Scientist: A glutamate on one loop of our target, a cystatin-A-like protein from Ovalentaria, sits against the heavy chain of an antibody Fv.

The target is: MTDFCHEGWSETEPATEEIQRICDEVKGQVEERTNTKYGIFRALQYRSQVVEGMNYLIKIHAGGFIYLHVMVFEAYGGKLSVIGVEEGHTKEDPLVPF

The starting Fv is: VH: EVQLVESGGGLVQPKGSLKLSCAASGFTFGEKMMNWVRQAPGKGLEWVARILSKPHDYVTYYADSVKDRFTISRDDSQSMLYLQMNNLKTEDTAMYYCVRKNGDYWGQGTSVTVSS VL: DIQMTQSPASLSASVGETVTITCRASGNVHGYLAWFQQKQGKSPQLLVYNAKKLADGVPSRFSGSGSGTQYSLKINSLQPEDFGSYYCQHYRGAELTFGGGTKLEIK

Predicted structure:
């Protein structure tokens, strides 16, 4: 019961323009982690979590049959950091925090 | 059981100083960001200050109304949160609450009266 | 920088009635909104978080709703223990932003 009220993950929601801007900003960090360059980098869905900042878990279509689950931390003030990437997902895979 | 117990309130003259304390128990204090929130008599809630946890380098944030006069700090080894209040004004008169994270737990409050 | 406007500022109702308190944000708060109850002489207590989720131990007669800039707290079948003050709060940023409060008095 230490902090279930404000640390719970949201339900899965459709990506917004704001989420797409986040993805565009962190694309280079994701590419560095996966050692892959992506031509398409489209956010489809996301979940969010209030922490000491914000966590976003984003489903990204990176072209063809490539789907990524990307964890992004947003610090107060707006600095974005990729804190995890899961490759090899499908379009239908649910967003599960990792 | 999570408990937050404030102390150190009292009557103080304008331009005076006072240091509030909050003793925390029942949770891993060093992993949680902490706040002070105040409530003037008969008025609503006003956030005062926040200090982040150790993994976030103890970064602090202040309401404009108290910036440069108040300092929030913590001692994780003793599970204590502090608010050093300097150059006090009558509008600082309020009940001061120790608040965990975004308000999941609140202390009972300690009363500060700034009056000549 | 988001300001929260809460209405009404006060309200009287009878036991058994349904009441609704509203909170309007000056910008989109994306559901990062909480409701607090403060009984006279006591500290605030969390009722609702993430706009719609009840905190543990909160009776099901309480419900939160809304999205974007408009949010509501509804109390069905008002009980004597429900009177007091209610505050909405936005918590996405570094600071906590509270609405001005609603004082609920039982007739």
């Amino acid at each position: 019961m230490t902090d279930f009220c404000h640390e719970g993950w949201s339900e899965t929601e459709p990506a917004t323009e704001e989420i797409q801007r986040i993805c565009d900003e962190v694309k280079g960090q994701v590419e560095e982690r996966t050692n892959t360059k992506y031509g398409i980098f489209r956010a489809l869905q996301y979940r969010s979590q209030v922490v000491e900042g914000m966590n976003y878990l984003i489903k990204i279509h990176a072209g063809g049959f490539i789907y990524l689950h990307v964890m992004v931390f947003e610090a107060y003030g707006g600095k974005l950091s990729v804190i995890g990437v899961e490759e090899g997902h499908t379009k239908e895979d649910p967003l599960v925090p990792f | 059981e999570v408990q937050l117990v404030e102390s150190g309130g009292g009557l103080v003259q304008p331009k005076g100083s006072l240091k509030l304390s909050c003793a925390a128990s029942g949770f891993t204090f060093g992993e949680k960001m902490m706040n002070w929130v105040r409530q003037a008599p008969g008025k609503g809630l006003e956030w005062v200050a926040r200090i982040l946890s150790k993994p976030h380098d103890y970064v602090t944030y202040y309401a404009d109304s108290v910036k440069d006069r108040f300092t929030i700090s913590r001692d994780d080894s003793q599970s204590m949160l502090y608010l050093q209040m300097n150059n006090l004004k009558t509008e600082d008169t309020a009940m001061y609450y120790c608040v965990r994270k975004n308000g999941d737990y609140w202390g009972q409050g300690t009363s500060v009266t700034v009056s000549s | 920088d988001i300001q929260m406007t809460q209405s009404p500022a006060s309200l009287s109702a009878s036991v058994g009635e349904t009441v609704t308190i509203t909170c309007r944000a000056s910008g989109n708060v994306h559901g990062y909104l909480a409701w607090f109850q403060q009984k006279q002489g006591k500290s605030p207590q969390l009722l609702v978080y993430n706009a719609k989720k009840l905190a543990d131990g909160v009776p099901s007669r309480f419900s939160g709703s809304g999205s974007g800039t408009q949010y509501s707290l509804k109390i069905n079948s008002l009980q004597p223990e429900d009177f007091g003050s209610y505050y909405c709060q936005h918590y996405r940023g570094a600071e906590l932003t509270f609405g001005g409060g609603t004082k609920l008095e039982i007739k």

Colleague: Every structure and binding verdict here comes from a computed interface, not a measurement. HC and LC mark the antibody's heavy and light chains, each numbered sequentially, and residues without a chain label are the target's. Each variant builds on the working design, the best so far.

Scientist: Does HC p.Ser53Ala bind more tightly or more loosely than the starting design?

Colleague: Much more loosely, in the prediction. This CDR-H2 serine hydrogen-bonds to that loop glutamate, Glu52, through both backbone and side chain. Alanine keeps only the backbone bond, so the missing hydroxyl is the likely cost. A new bond from HC Tyr105 to the Thr2 backbone doesn't compensate.

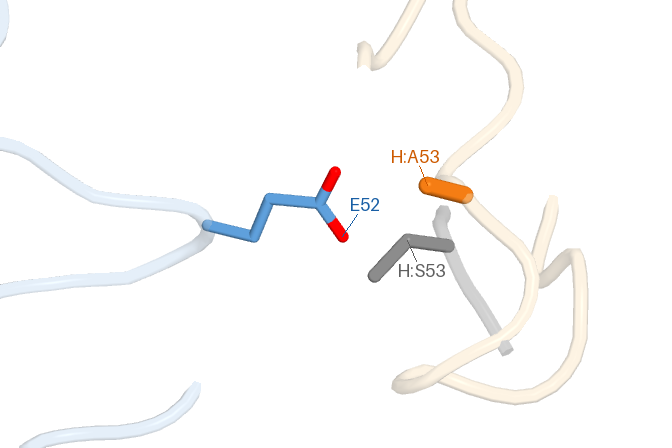
HC p.Ser53Ala beside target Glu52, with the old side chain gray, the new one orange and the target blue. Here and below, any dashes link polar atoms that lie close in one sampled model; the discussion ignores those that don't recur across predictions.

Scientist: Is LC p.Arg92Phe beneficial, detrimental or neutral?

Colleague: Detrimental to predicted binding. The CDR-L3 arginine forms a salt bridge with target Glu74, hydrogen-bonds to Tyr56 and rests against Met54. Phenylalanine keeps only the Met54 contact, which suggests that a nonpolar ring cannot replace those polar interactions.

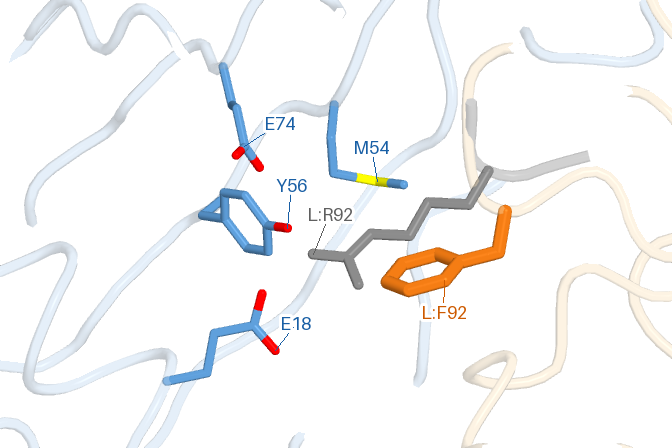
LC p.Arg92Phe with target Glu18, Met54, Tyr56 and Glu74.

Scientist: I only have budget for variants that improve binding. Does HC p.Asn102His qualify?

Colleague: It qualifies; predicted binding goes up. In CDR-H3, asparagine lies against target His6. Histidine instead meets Val50 and hydrogen-bonds to the Val51 backbone. Its ring probably helps by offering both a flat surface and a polar nitrogen. This becomes the working design.

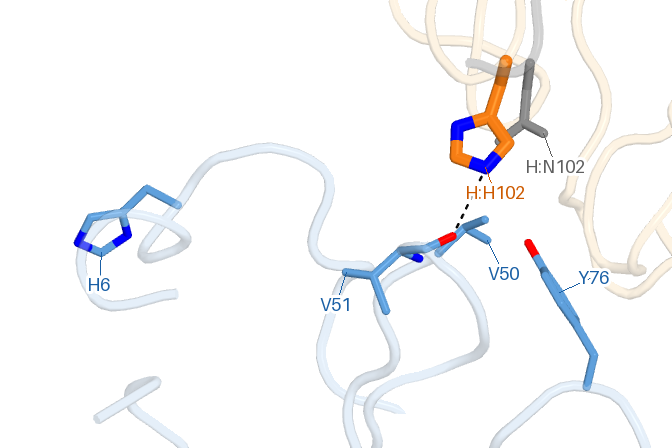
HC p.Asn102His with target His6, Val50, Val51 and Tyr76.

Scientist: Rank HC p.Glu31Lys/p.His56Ile/p.Lys101Gly plus LC p.Lys53Asn against the working design.

Colleague: The working design is predicted to bind far more strongly. HC Ile56 keeps the histidine's contact with target Glu52 but loses Phe73, and LC Asn53 lacks the lysine's hydrogen bond to the Trp9 backbone. HC positions 31 and 101 make little or no contact either way, though glycine could loosen CDR-H3. The antibody shifts on the target, and no single swap can be blamed.

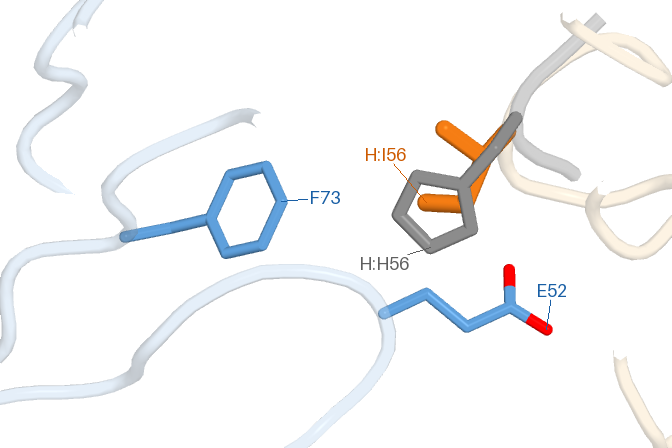
HC p.His56Ile with target Glu52 and Phe73.

Scientist: Tighter or looser after LC p.Ala94Gly?

Colleague: Looser, as modelled. This CDR-L3 alanine sits against target Tyr76, which glycine hardly reaches. Losing the methyl group probably costs packing and may make the loop floppier.

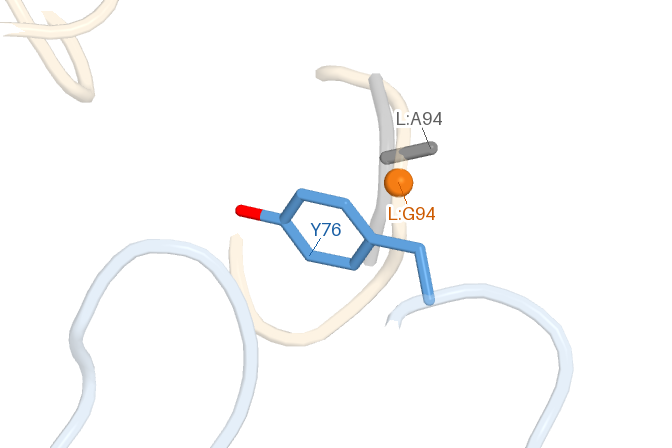
LC p.Ala94Gly beside target Tyr76.

Scientist: Does HC p.Glu31Leu with LC p.Tyr32Ala/p.Tyr91Phe/p.Gly93Ser hold the target more tightly or more loosely?

Colleague: Far more loosely, by prediction. LC Tyr32 in CDR-L1 hydrogen-bonds to target Ser48 and covers Val50 and Met54, whereas alanine only grazes Val50. The other swapped positions keep similar contacts, but the antibody moves and HC His102 loses its bond to Val51. Lost nonpolar packing is a plausible cause, though it isn't isolated.

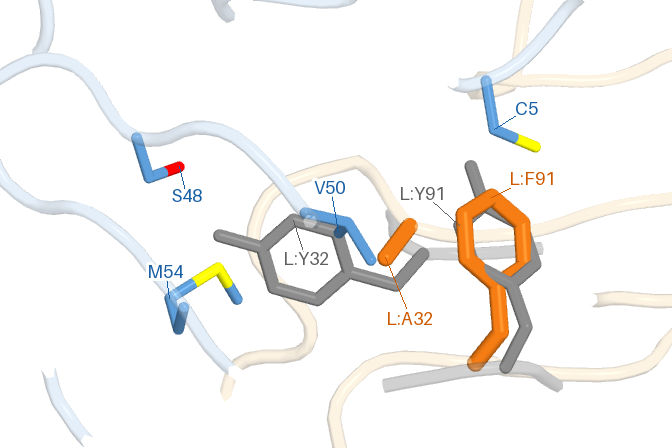
LC p.Tyr32Ala/p.Tyr91Phe with target Cys5, Ser48, Val50 and Met54.

Scientist: Choose a label for HC p.His56Met/p.Asp104Leu with LC p.His30Leu/p.Tyr32Val: beneficial, detrimental or neutral.

Colleague: Beneficial, in the model. In CDR-L1, LC His30 only brushes target Glu18, while leucine settles against Glu18 and Ile19 on the helix and Tyr56 on a strand. LC Val32 gives up the Ser48 bond but still covers Val50 and Met54. HC Met56 keeps Glu52 and loses Phe73, and HC Leu104 removes a negative charge near Asp3. Better nonpolar packing and less repulsion may both contribute, even though HC His102 loses its Val51 bond. All four swaps carry forward.

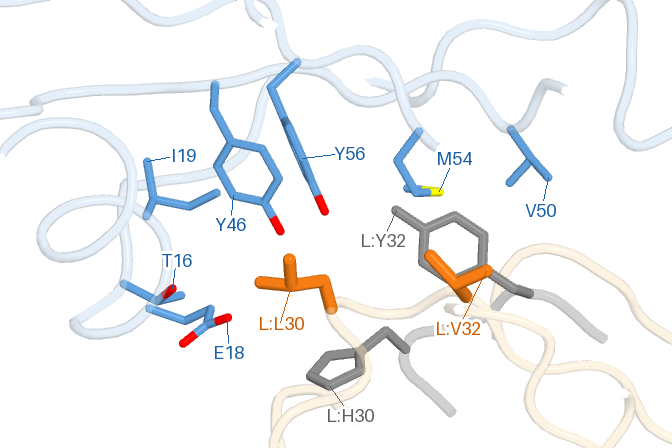
LC p.His30Leu/p.Tyr32Val with target Glu18, Ile19, Val50, Met54 and Tyr56.

Scientist: Does HC p.Ser53Thr/p.Arg100Ile with LC p.Asn28Ser/p.Arg92Ile earn a place in my budget?

Colleague: It doesn't; predicted binding falls sharply. The variant can't be placed reliably, so only the old contacts offer clues. HC Arg100 pairs with target Asp3, and LC Arg92 with Glu18 and Glu74, salt bridges that isoleucine cannot make. HC Ser53's bonds to Glu52 and LC Asn28's contact with Glu18 may also be disturbed.

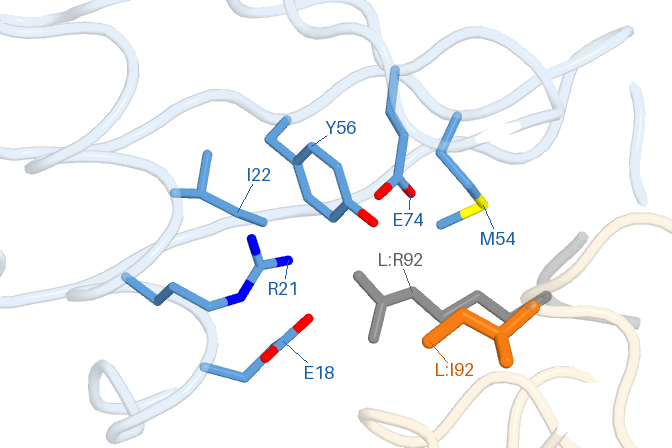
LC p.Arg92Ile, overlaid on the working design's pose, with target Glu18, Arg21, Tyr56 and Glu74.

Scientist: Which binds more strongly, LC p.Leu30Glu or the working design?

Colleague: The working design, by a wide predicted margin. No dependable arrangement emerges for the variant. Leucine lies against target Glu18, Ile19 and Tyr56, so glutamate would presumably put a charge on a partly nonpolar patch, right beside another acid.

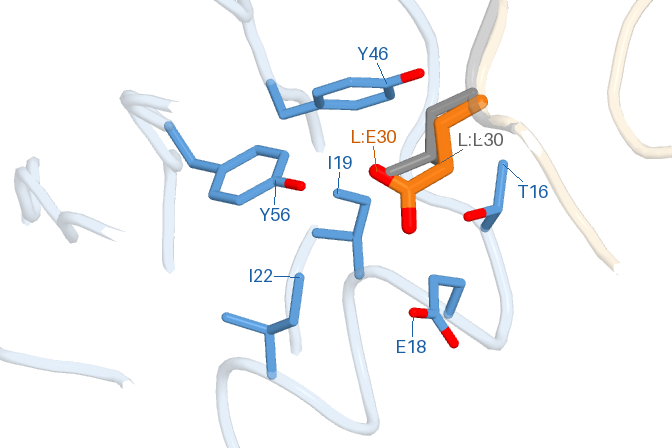
LC p.Leu30Glu, overlaid on the working design's pose, with target Glu18, Ile19, Ile22 and Tyr56.

Scientist: Tighter or looser with HC p.Leu104Phe and LC p.Tyr49Phe/p.Tyr91Phe/p.Gly93Arg?

Colleague: Looser, the prediction says. HC Phe104 gains packing against target Asp3, and LC Arg93 pairs with Glu74, though close to the positive Arg21. Meanwhile, LC Phe49 loses Phe4, LC Phe91 loses Cys5 and Val50, and HC Arg50 stops hydrogen-bonding to Tyr76. Those losses seem to outweigh the gains.

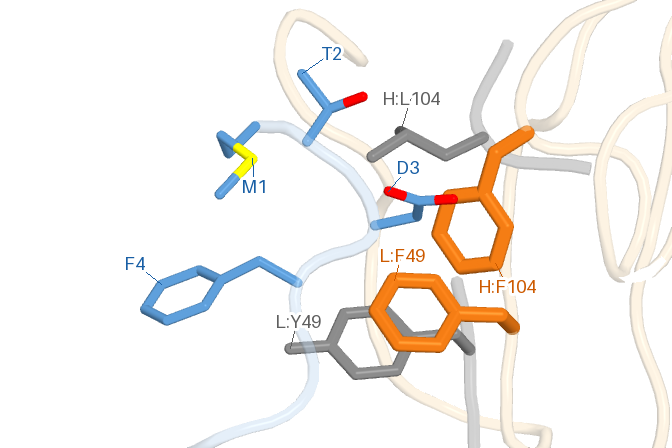
HC p.Leu104Phe and LC p.Tyr49Phe with target Met1, Thr2, Asp3 and Phe4.

Scientist: Does LC p.Gly93Met alone bind more tightly or more loosely?

Colleague: Neither; it is predicted to bind about as well. Like glycine, methionine at this CDR-L3 position only skims target Tyr76, so the extra bulk apparently finds little to hold. The working design keeps glycine.

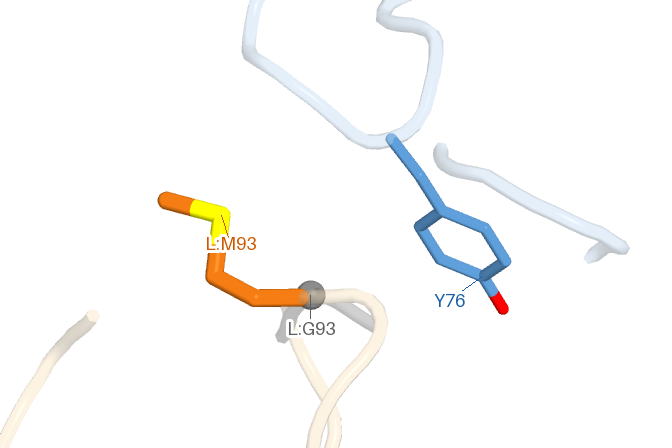
LC p.Gly93Met beside target Tyr76.

Scientist: Beneficial, detrimental or neutral for HC p.Ser53Leu/p.Leu104Phe/p.Tyr105Arg with LC p.Tyr91Ala?

Colleague: Strongly detrimental, as computed, with no trustworthy placement to inspect. Leucine lacks the hydroxyl that HC Ser53 offers target Glu52, and alanine lacks the ring that LC Tyr91 lays against Cys5 and Val50. Either could matter, as could the swaps at HC 104 and 105, which start out at the fringe of the target's N-terminus.

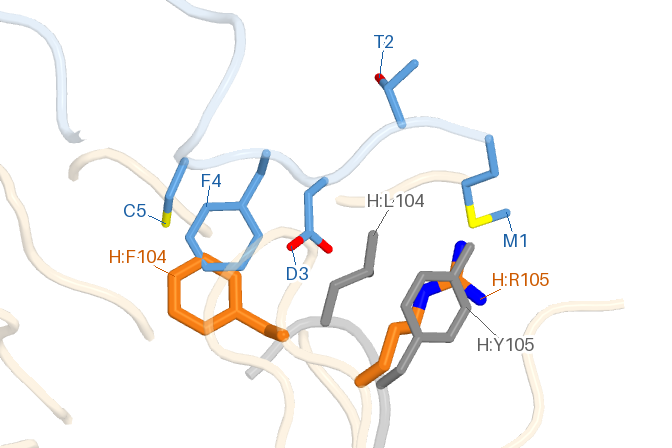
HC p.Leu104Phe/p.Tyr105Arg, overlaid on the working design's pose, with target Met1 through Cys5.

Scientist: Does LC p.Asn28Ser/p.Val29Ile/p.Gly31Asn/p.Glu95Gln qualify for the budget?

Colleague: It does; predicted binding rises, and all four swaps join the working design. The contacts don't explain why. LC Ser28 touches target Glu18 as asparagine does, the other three positions make no lasting contact, and LC Val32 even loses Val50. A change in CDR-L1 shape or one less negative charge in CDR-L3 might help, but that is conjecture.

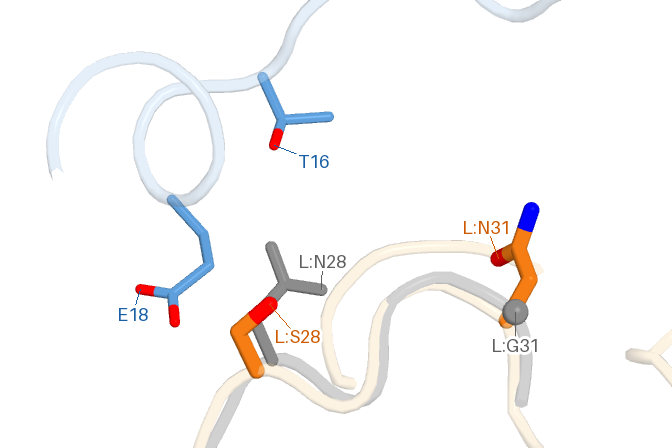
LC p.Asn28Ser/p.Gly31Asn with target Thr16 and Glu18.

Scientist: How does HC p.Lys101Arg with LC p.Leu30Arg/p.Val32Leu/p.Tyr49Asp rank against that design?

Colleague: The working design binds far more strongly in the model. LC Arg30 gains salt bridges to target Glu18 and Glu74 but loses Ile19. In the framework, LC Tyr49 lies against Phe4 and Cys5 and bonds to the Phe4 backbone; aspartate gives that up and sits near the like-charged Glu7. HC Arg101 loses the lysine's Asp3 contact, LC Leu32 keeps Met54, and the antibody shifts. The new salt bridges apparently cannot offset the rest.

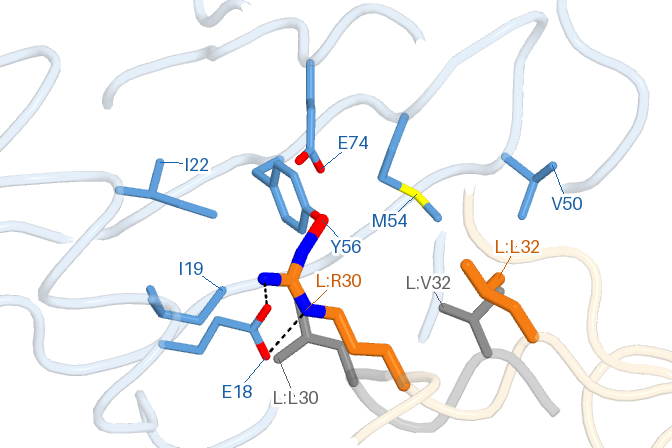
LC p.Leu30Arg/p.Val32Leu with target Glu18, Ile19, Met54, Tyr56 and Glu74.

Scientist: Tighter or looser after HC p.Lys32Asn/p.Lys101Phe with LC p.Tyr49Val/p.Arg92Gln?

Colleague: Looser, by prediction. LC Gln92 touches target Met54 and hydrogen-bonds to Tyr56, but forfeits the salt bridges to Glu18 and Glu74. LC Val49 still meets Phe4, without the backbone bond or the Cys5 contact. HC Phe101 trades Asp3 for Cys5, and HC Asn32 scarcely reaches Glu52. The light-chain losses are plausible causes, but the swaps can't be separated.

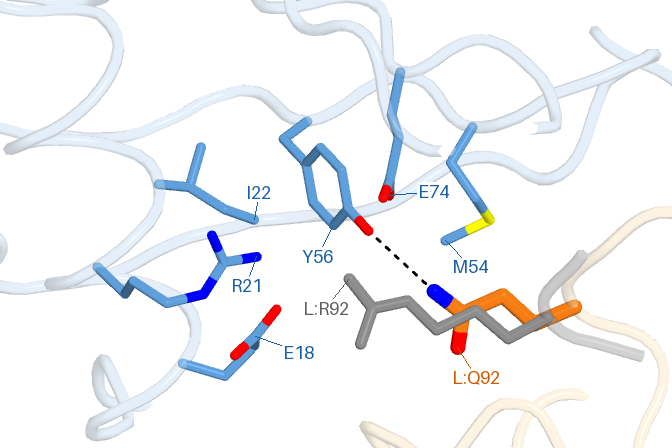
LC p.Arg92Gln with target Glu18, Arg21, Met54, Tyr56 and Glu74.

Scientist: Does HC p.Leu52Ile bind more tightly or more loosely than the working design?

Colleague: More loosely, as modelled. Both side chains sit against target Glu52 and Tyr76 from CDR-H2, so the contacts give no explanation. Isoleucine branches closer to the backbone and may fit less comfortably.

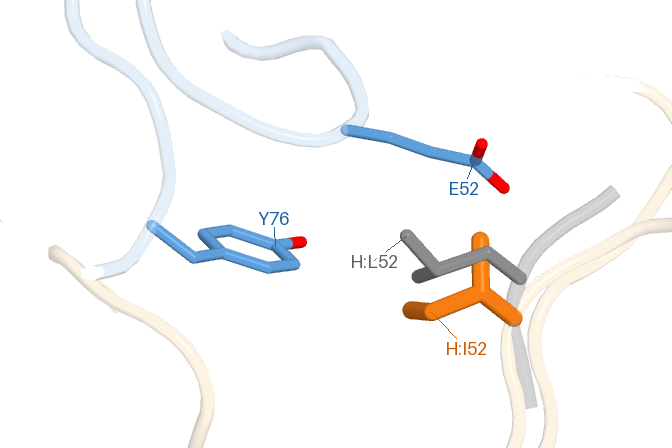
HC p.Leu52Ile with target Glu52 and Tyr76.

Scientist: Which design is best overall?

Colleague: The one carrying HC p.His56Met/p.Asn102His/p.Asp104Leu and LC p.Asn28Ser/p.Val29Ile/p.His30Leu/p.Gly31Asn/p.Tyr32Val/p.Glu95Gln. Its interface is confidently modelled, and it is predicted to bind far better than the start.

Its sequence is: VH: EVQLVESGGGLVQPKGSLKLSCAASGFTFGEKMMNWVRQAPGKGLEWVARILSKPMDYVTYYADSVKDRFTISRDDSQSMLYLQMNNLKTEDTAMYYCVRKHGLYWGQGTSVTVSS VL: DIQMTQSPASLSASVGETVTITCRASGSILNVLAWFQQKQGKSPQLLVYNAKKLADGVPSRFSGSGSGTQYSLKINSLQPEDFGSYYCQHYRGAQLTFGGGTKLEIK

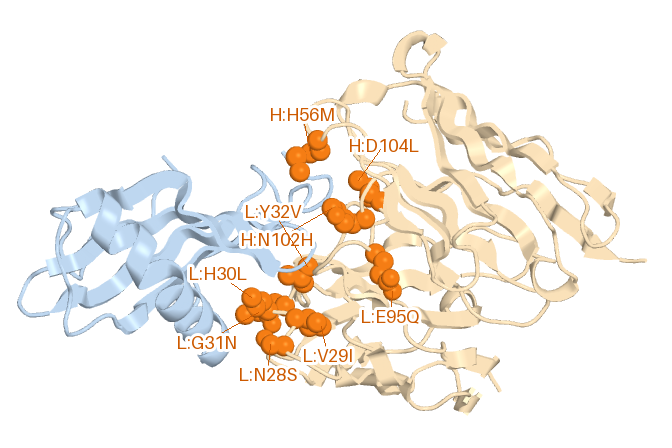
The whole final complex, with the target pale blue, the binder pale orange and side chains that differ from the start as orange spheres.

Scientist: So what does this target want from a binder?

Colleague: Around target Glu52 and Tyr76, the predictions favor the hydroxyl of HC Ser53, the shape of HC Leu52 and the methyl of LC Ala94. They also favor the HC His102 ring against Val50, nonpolar LC Leu30 against Ile19 and Tyr56, and positive LC Arg92 near Glu18 and Glu74. Single swaps support each of those choices. Combined swaps suggest, less firmly, keeping LC Tyr49 and LC Tyr91 by the target's N-terminal segment, HC Arg100 by Asp3, and enough nonpolar bulk at LC 32 to reach Met54.

The predictions discourage an acid at LC 30, removing the charge at LC 92, and trimming away the small groups that meet Glu52 and Tyr76. Nor do they reward new salt bridges that arrive alongside lost packing.